# Shaping a minibinder against a Flavobacterium DUF3137 protein

The target, a DUF3137 domain-containing protein from Flavobacterium (possibly one domain of it): MKNQINIWQEFAKEAGGTFKEGYSWRSDSTEIEYKNWKIIFDNFTVWSGKYSSKTTRVIAPVALSNNFKFEIYREGFIRKIEKIFGAQDVEIGYPEFDKAFTIKSNNEFKIKTLLRNKEIRNLIESQNEINLQISDQKGIWEEKLPENEYELAYFMDGEIRSLDTLKSLLHLFKLLLDQLHQINSNN

The starting design, a minibinder of 67 residues: DMTMTELRNDIAQYARELGAEYPTPATEKVLAKYFKALKEAKSKEELDAIGSSLYHNSDIFERWARQ

Predicted complex (target, then binder):
């Protein structure tokens, strides 16, 4: 096939976002504004010491006043990056979800509150591969973000070529951001 | 198509621009790690990964400056 469709350009058009064209080592991206948040979809390159590979990333900066962090990934997946300190394994009380996913968090009550939303659980379950997290660290040297600044992030090895998958991730992020805002507003 | 030298210089220039715009101690420390990585890189693939990391995480420099 000689025609290539730029997934980030197509997704920006379909989702009403902004396409940012890359250059050489700067990859393309789609930015979507949702309420007061910005959700950024892109790829970045990971160097393993011998090979480079692409990772799909979805991120949204988020302000949290109470140090809430979590990570969710499929059971049996070998994690390559640990981003939360003081994290504990959590079971949320939905047996099939608890069997399928490892959930780590520094706040059991808040992660259970977040995952009580069936639509959020369904969207997470629909992803073949998912690493979903909130972290106060960023970059390959895991530099600490400023106080009260966090990043909601999704990671997947490889590239996503399905607009339906990207729409599903966008919907998931919108729901997560709304729920995080409510949870952060409760004392 | 960029040579190794052109690619290394392009990424280094971007890093210098970030340092000039956001001259905080945290930025200087991290950019020093990037400059070292650029100097030691042995392939275009490694340089691409370094640049990708810098570009996609560059918002942290502005965030530190706003502190």
């Amino acid at each position: 096939m000689k025609n290539q469709i730029n997934i980030w350009q197509e997704f920006a058009k379909e989702a009403g976002g902004t396409f940012k064209e890359g250059y050489s080592w700067r990859s393309d991206s789609t930015e979507i504004e949702y309420k007061n948040w910005k959700i950024i979809f892109d790829n970045f390159t990971v160097w393993s010491g011998k090979y480079s590979s692409k990772t799909t990333r979805v991120i949204a900066p988020v302000a949290l006043s109470n140090n809430f962090k979590f990570e969710i990934y499929r059971e049996g997946f070998i994690r390559k990056i640990e981003k939360i300190f003081g994290a504990q394994d959590v079971e949320i009380g939905y047996p099939e979800f608890d069997k399928a996913f490892t959930i780590k968090s520094n706040n059991e009550f808040k992660i259970k509150t977040l995952l009580r939303n069936k639509e959020i659980r369904n969207l997470i379950e629909s992803q073949n591969e998912i690493n979903l997290q909130i972290s106060d660290q960023k970059g390959i040297w895991e530099e600490k973000l400023p106080e009260n600044e966090y990043e909601l992030a999704y990671f997947m090895d490889g590239e996503i070529r399905s607009l339906d998958t990207l729409k599903s991730l966008l919907h998931l992020f919108k729901l997560l951001l709304d729920q995080l805002h409510q949870i952060n507003s409760n004392n | 198509d960029m040579t190794m030298t052109e690619l290394r210089n392009d990424i280094a220039q971007y890093a210098r621009e970030l340092g000039a715009e956001y001259p905080t101690p945290a930025t200087e420390k991290v950019l020093a790690k990037y400059f070292k990585a650029l100097k030691e890189a042995k392939s275009k693939e490694e340089l691409d990964a370094i640049g990708s990391s810098l570009y996609h995480n560059s918002d942290i420099f502005e965030r530190w400056a706003r502190q």

The site comprised a loop bearing W25 and R26, strands carrying D42 through W47 and R57, and a stretch from K138 to E151. The binder's helix 1 lay against target W25, helix 2 met target W141 and E143, and helix 3 reached all three regions. All structures and binding outcomes here were computed, and none was measured.

## The central strands and the W25 loop

The first variant made the change S53->F in helix 3, where serine rested against target I140. Applied to the starting design, it was predicted to favor binding. The phenylalanine kept that contact and also reached target F44 and V46, although binder H56 lost a hydrogen bond to target R57. The ring probably covered a hydrophobic patch too broad for serine. This variant became the running best.

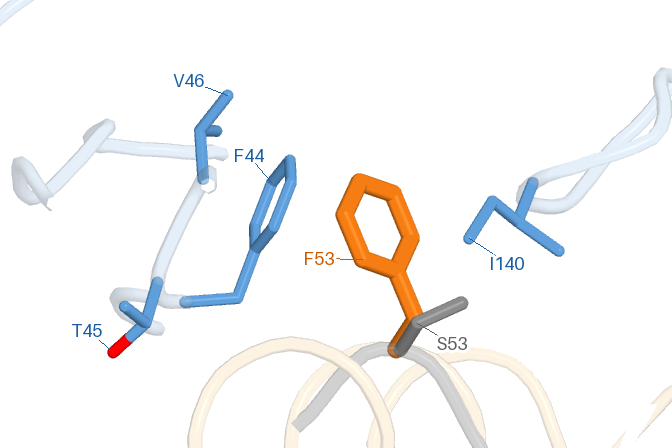
S53->F beside target F44, V46 and I140, with the old side chain in gray, the new one in orange and the target's residues in blue. The close-ups each come from a single predicted structure, whose polar contacts are dashed; the text goes by what most predictions agree on, which may be fewer bonds.

Next came D10->E in helix 1, at an aspartate hydrogen-bonded to target W25. The substitution reduced predicted affinity for the target. Glutamate preserved the bond, but binder L7 lost its packing against the same tryptophan, suggesting that the longer side chain disturbed the local fit. The change was set aside.

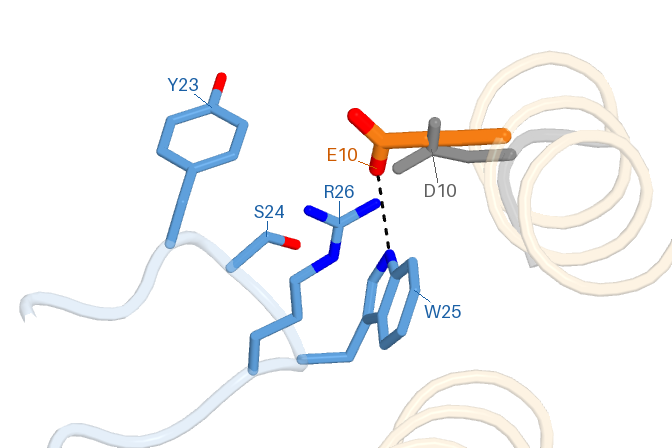
D10->E with target Y23, S24, W25 and R26.

The following variant paired D10->E with H56->S. In helix 3, the histidine had hydrogen-bonded to target S27, D42 and the N43 backbone, and packed against D42 and F44. The result was expected to be a better binder than the running best, and both changes were kept. Binder S56 retained only the hydrogen bond from its backbone to target R57, while E10 now packed against target W25 and L7 again lost that contact. Since D10->E alone had been unfavorable, the gain pointed to H56->S. Perhaps histidine was too bulky here, or cost more to bury than its bonds repaid.

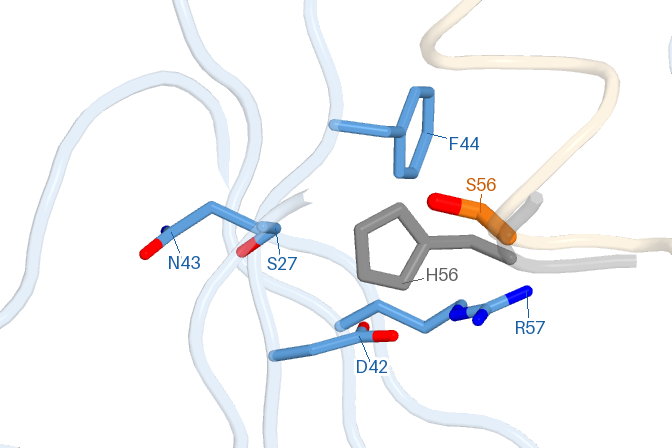
H56->S among target S27, D42, N43, F44 and R57.

## The flanking loops and the W47 strand

The change Y34->R replaced a helix 2 tyrosine that leaned on target W141. The modelled interaction with the target suffered badly. The variant could not be placed reliably, so its contacts were unknown, but a flexible, charged side chain was plausibly a poor replacement for aromatic packing. Tyrosine stayed.

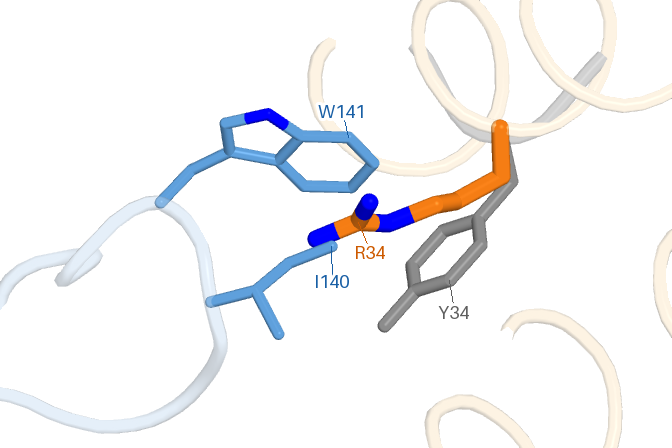
Y34->R near target I140 and W141, with the variant overlaid on the earlier design's pose.

In helix 3, Y55->D removed a ring lying against target W25 and R26. Introduced into this binder, it was a large setback for predicted binding and was dropped. Aspartate formed a salt bridge with R26 but left W25, and binder E46, S52 and N57 lost contacts with the target strands. The new charge pair apparently could not replace what tyrosine had supplied.

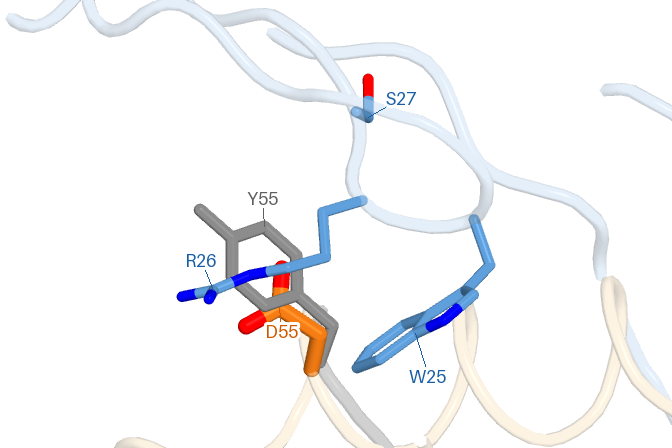
Y55->D beside target W25, R26 and S27.

Earlier in the same helix, A49->S added a hydroxyl to an alanine nestled against target T45 and W47. It was predicted to favor complex formation and joined the running best. Serine kept the packing and hydrogen-bonded to the backbone of both residues, while binder Y34, S52 and R63 gained packing against target I140, F44 and E149, respectively. A small polar group probably suited the exposed strand backbone, satisfying it without crowding.

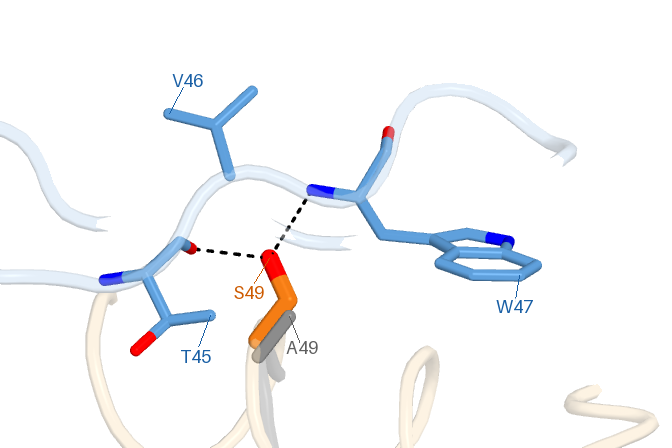
A49->S alongside target T45, V46 and W47.

## Along the target's K138 to E151 stretch

The change V30->L enlarged a helix 2 residue that touched target E143. Applied to the running best, it strongly disfavored modelled binding. No dependable arrangement of the complex emerged. The space may have suited only a compact side chain, and valine was retained.

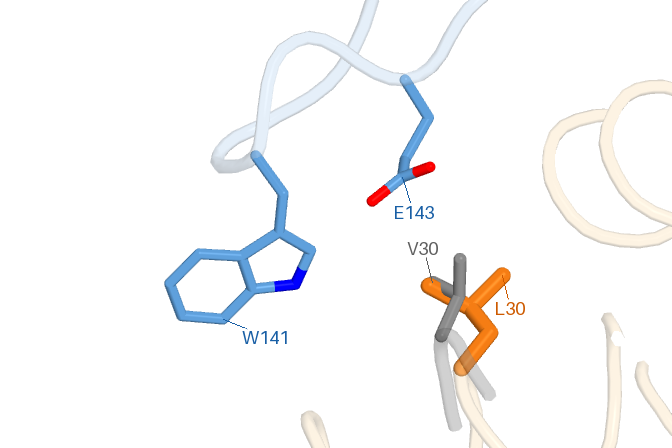
V30->L near target W141 and E143, with the variant superimposed on the earlier design's pose.

In helix 3, I60->L shifted the branch point of a side chain packed against target E143 and L145. The substitution sharply reduced computed affinity and was discarded. Leucine still met L145 but touched target K138 instead of E143. Because the two side chains are equal in size and similarly hydrophobic, shape was the likely cause.

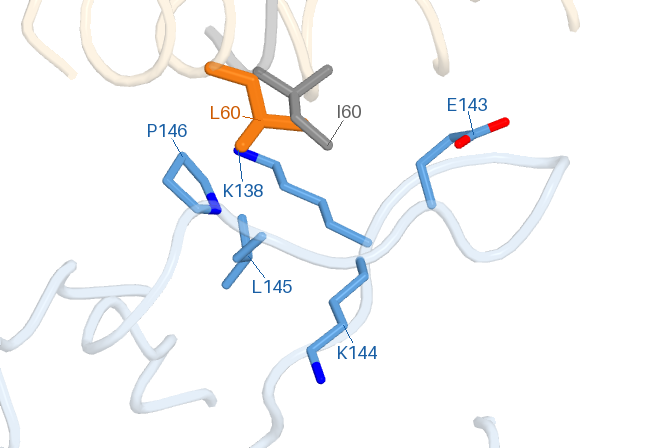
I60->L with target K138 and E143 through P146.

One turn along, R63->L replaced an arginine that lay against target L145, P146 and E149 and formed a salt bridge with E149, despite the like charge of target K138 nearby. This was expected to be a far poorer binder than the running best. Leucine reached only P146, and binder D48 lost its contacts with target W25 and T45. Both length and charge seemed useful, and arginine remained.

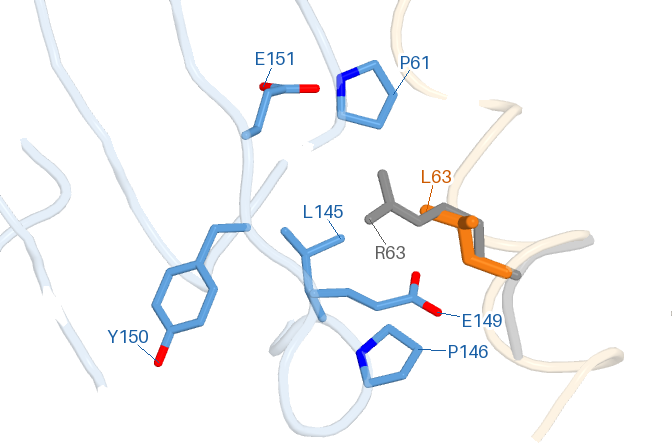
R63->L beside target L145, P146, E149 and E151.

## The surfaces around target W25 and W141

One variant combined K33->R, Y55->S and R63->F. Binder K33 had packed against target W141 and formed a salt bridge with E143, Y55 had covered target W25 and R26, and R63 had paired with target E149. The predicted interaction suffered greatly, and the set was rejected. With no trustworthy model of the complex, the loss could not be divided among the changes, although positions 55 and 63 had each been sensitive alone.

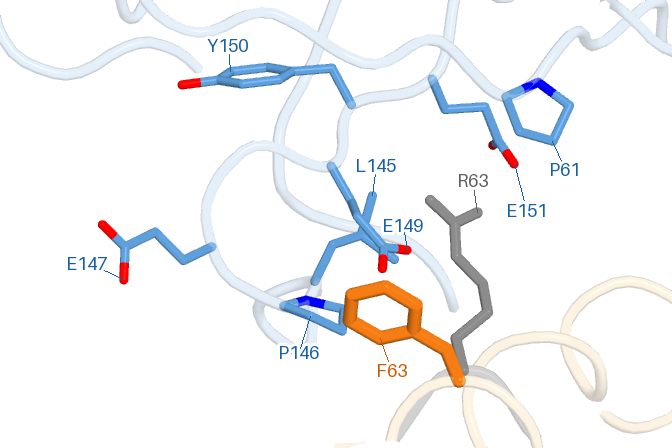
R63->F near target L145, P146, E149 and E151, with the variant placed in the earlier design's pose.

Another combined E10->P, K33->D and Y55->Q, altering two partners of target W25 and the lysine paired with target E143. Together they were a severe setback for computed binding, and none was kept. The binder's placement was uncertain. Proline may have distorted helix 1, and aspartate may have repelled target E143, but neither effect was isolated.

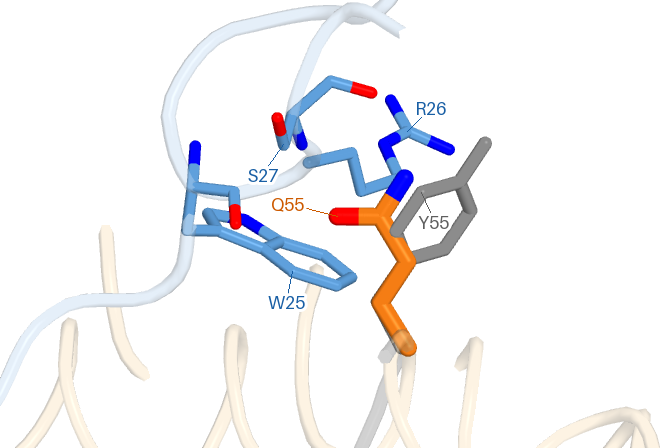
Y55->Q near target W25, R26 and S27, with the variant overlaid on the earlier design's pose.

The change Y55->F removed only the hydroxyl from the ring against target W25 and R26. It was predicted to disfavor complex formation strongly, so tyrosine stayed. Phenylalanine kept both contacts, while binder Y34 parted from target I140 and binder D48 from target W25. The hydroxyl appeared to matter, but the local contacts did not explain why.

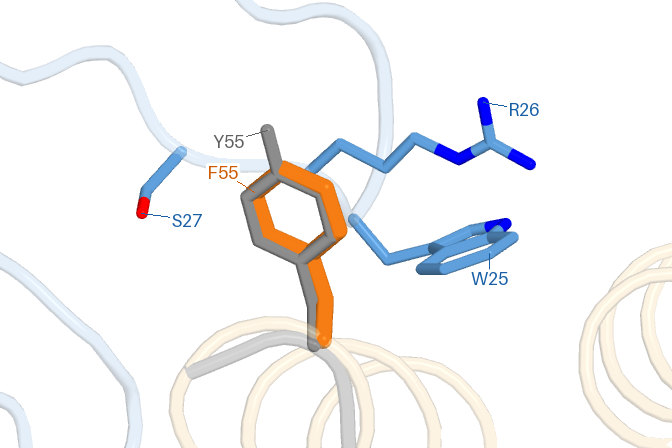
Y55->F with target W25, R26 and S27.

The pair L7->H and V30->F altered a leucine that only grazed target W25 and the valine beside target E143. Applied to the running best, it heavily disfavored predicted binding and was abandoned. No reliable bound structure was obtained. Crowding at position 30 would agree with the earlier leucine variant, though the histidine could also have contributed.

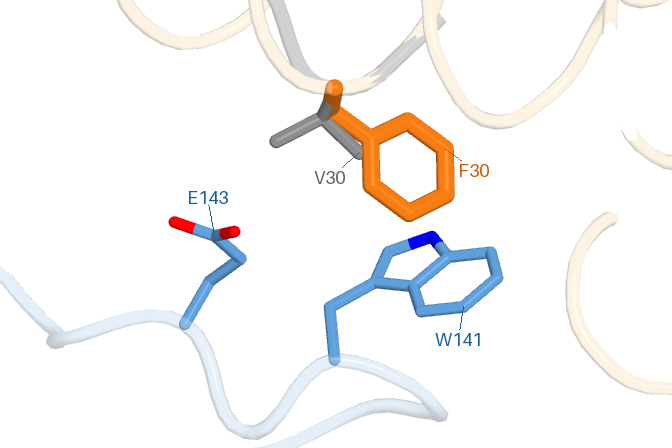
V30->F beside target W141 and E143, with the variant superimposed on the earlier design's pose.

## The center of the site and its helix 1 edge

The next variant carried A26->K, D48->E and S56->T. Binder A26, in helix 2, had no lasting contact with the target. Binder D48 had touched target W25 and hydrogen-bonded to T45, and the backbone of binder S56 had bonded to target R57. The substitutions enhanced predicted affinity, and all were carried forward. In the binder, K26 still had no steady partner, E48 merely brushed target W25, T56 kept the backbone bond, and L7 settled back against target W25. That restored packing may have helped, but the contacts offered no clear explanation, and no single change could be credited.

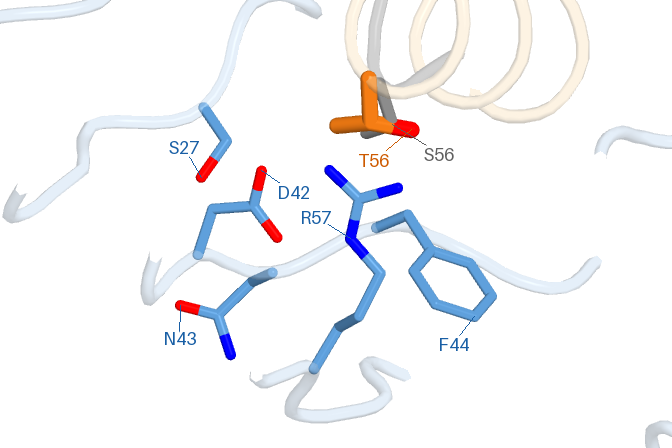
S56->T among target S27, D42, N43, F44 and R57.

Then came E10->D, K33->R and Y34->S. The glutamate had bonded to and packed against target W25, the lysine had met target W141 and E143, and the tyrosine had covered target I140 and W141. The variant was modelled as a much poorer binder than the running best and was not adopted. Binder D10 kept the hydrogen bond and gained a salt bridge with target R26, and R33 still paired with target E143, but all three positions lost their packing. Charge pairs again seemed unable to replace contact with the tryptophans.

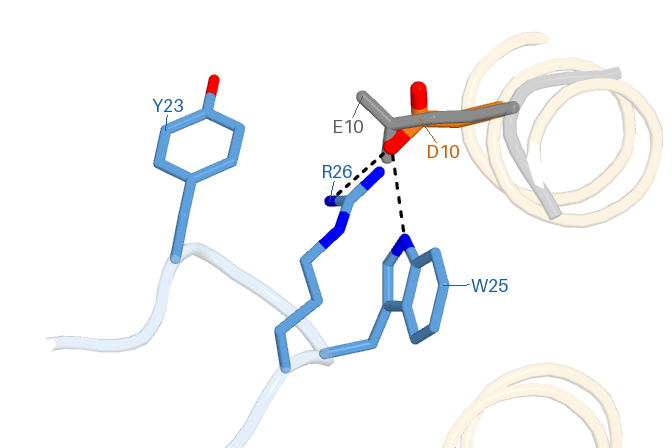
E10->D with target Y23, W25 and R26.

The changes L7->E and I11->Q put polar side chains in place of two hydrophobic helix 1 residues resting on target W25. The computed interaction suffered markedly, and the running best stood. Both new residues still touched the tryptophan, while binder Y34 lost target I140. Polar groups were probably less suitable covers for the ring, even though they reached it.

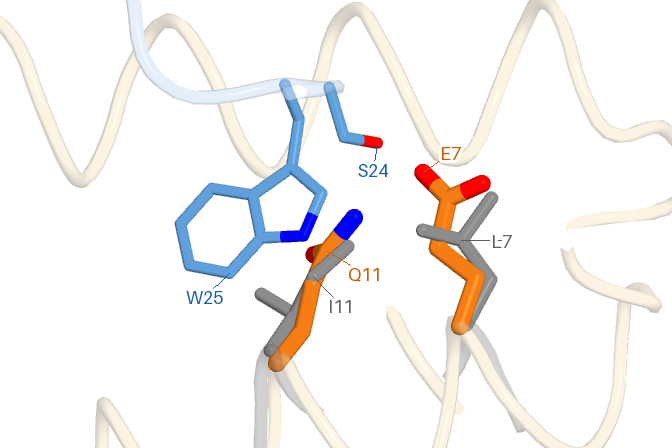
L7->E and I11->Q beside target S24 and W25.

## The whole interface

The best design overall: DMTMTELRNEIAQYARELGAEYPTPKTEKVLAKYFKALKEAKSKEELESIGSFLYTNSDIFERWARQ

It carried D10->E, A26->K, D48->E, A49->S, S53->F and H56->T. It was predicted to bind far better than the starting design, and its interface was modelled with confidence.

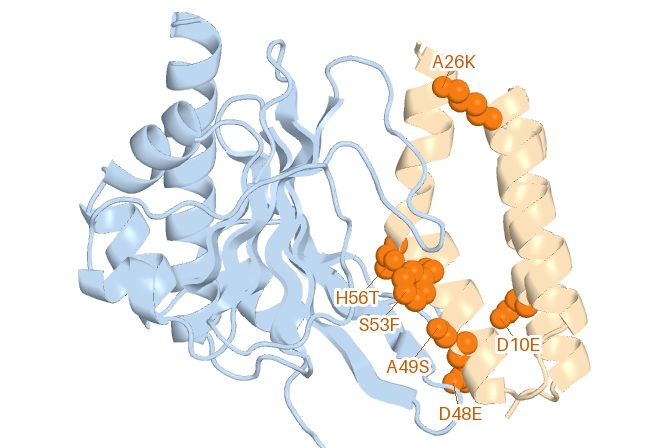
The whole final complex, with the target in pale blue, the binder in pale orange and the side chains that differ from the start as orange spheres.

The predictions favored close packing against the target's aromatic residues. Target W25 was best covered by hydrophobic residues at binder positions 7 and 11 and by tyrosine specifically at 55. Binder F53 spanned target F44 and I140, while binder Y34 and K33 lay against target W141. Along the central strands, small hydroxyl-bearing residues were preferred: serine at binder position 49, bonding to the target backbone, and serine or threonine at 56. The target's K138 to E151 stretch favored a compact valine at binder position 30, isoleucine at 60, and long, positive side chains at 33 and 63 to pair with target E143 and E149.

The predictions argued against enlarging binder position 30, shifting the branch at 60, making 63 hydrophobic, or giving up packing on a target tryptophan in exchange for a salt bridge.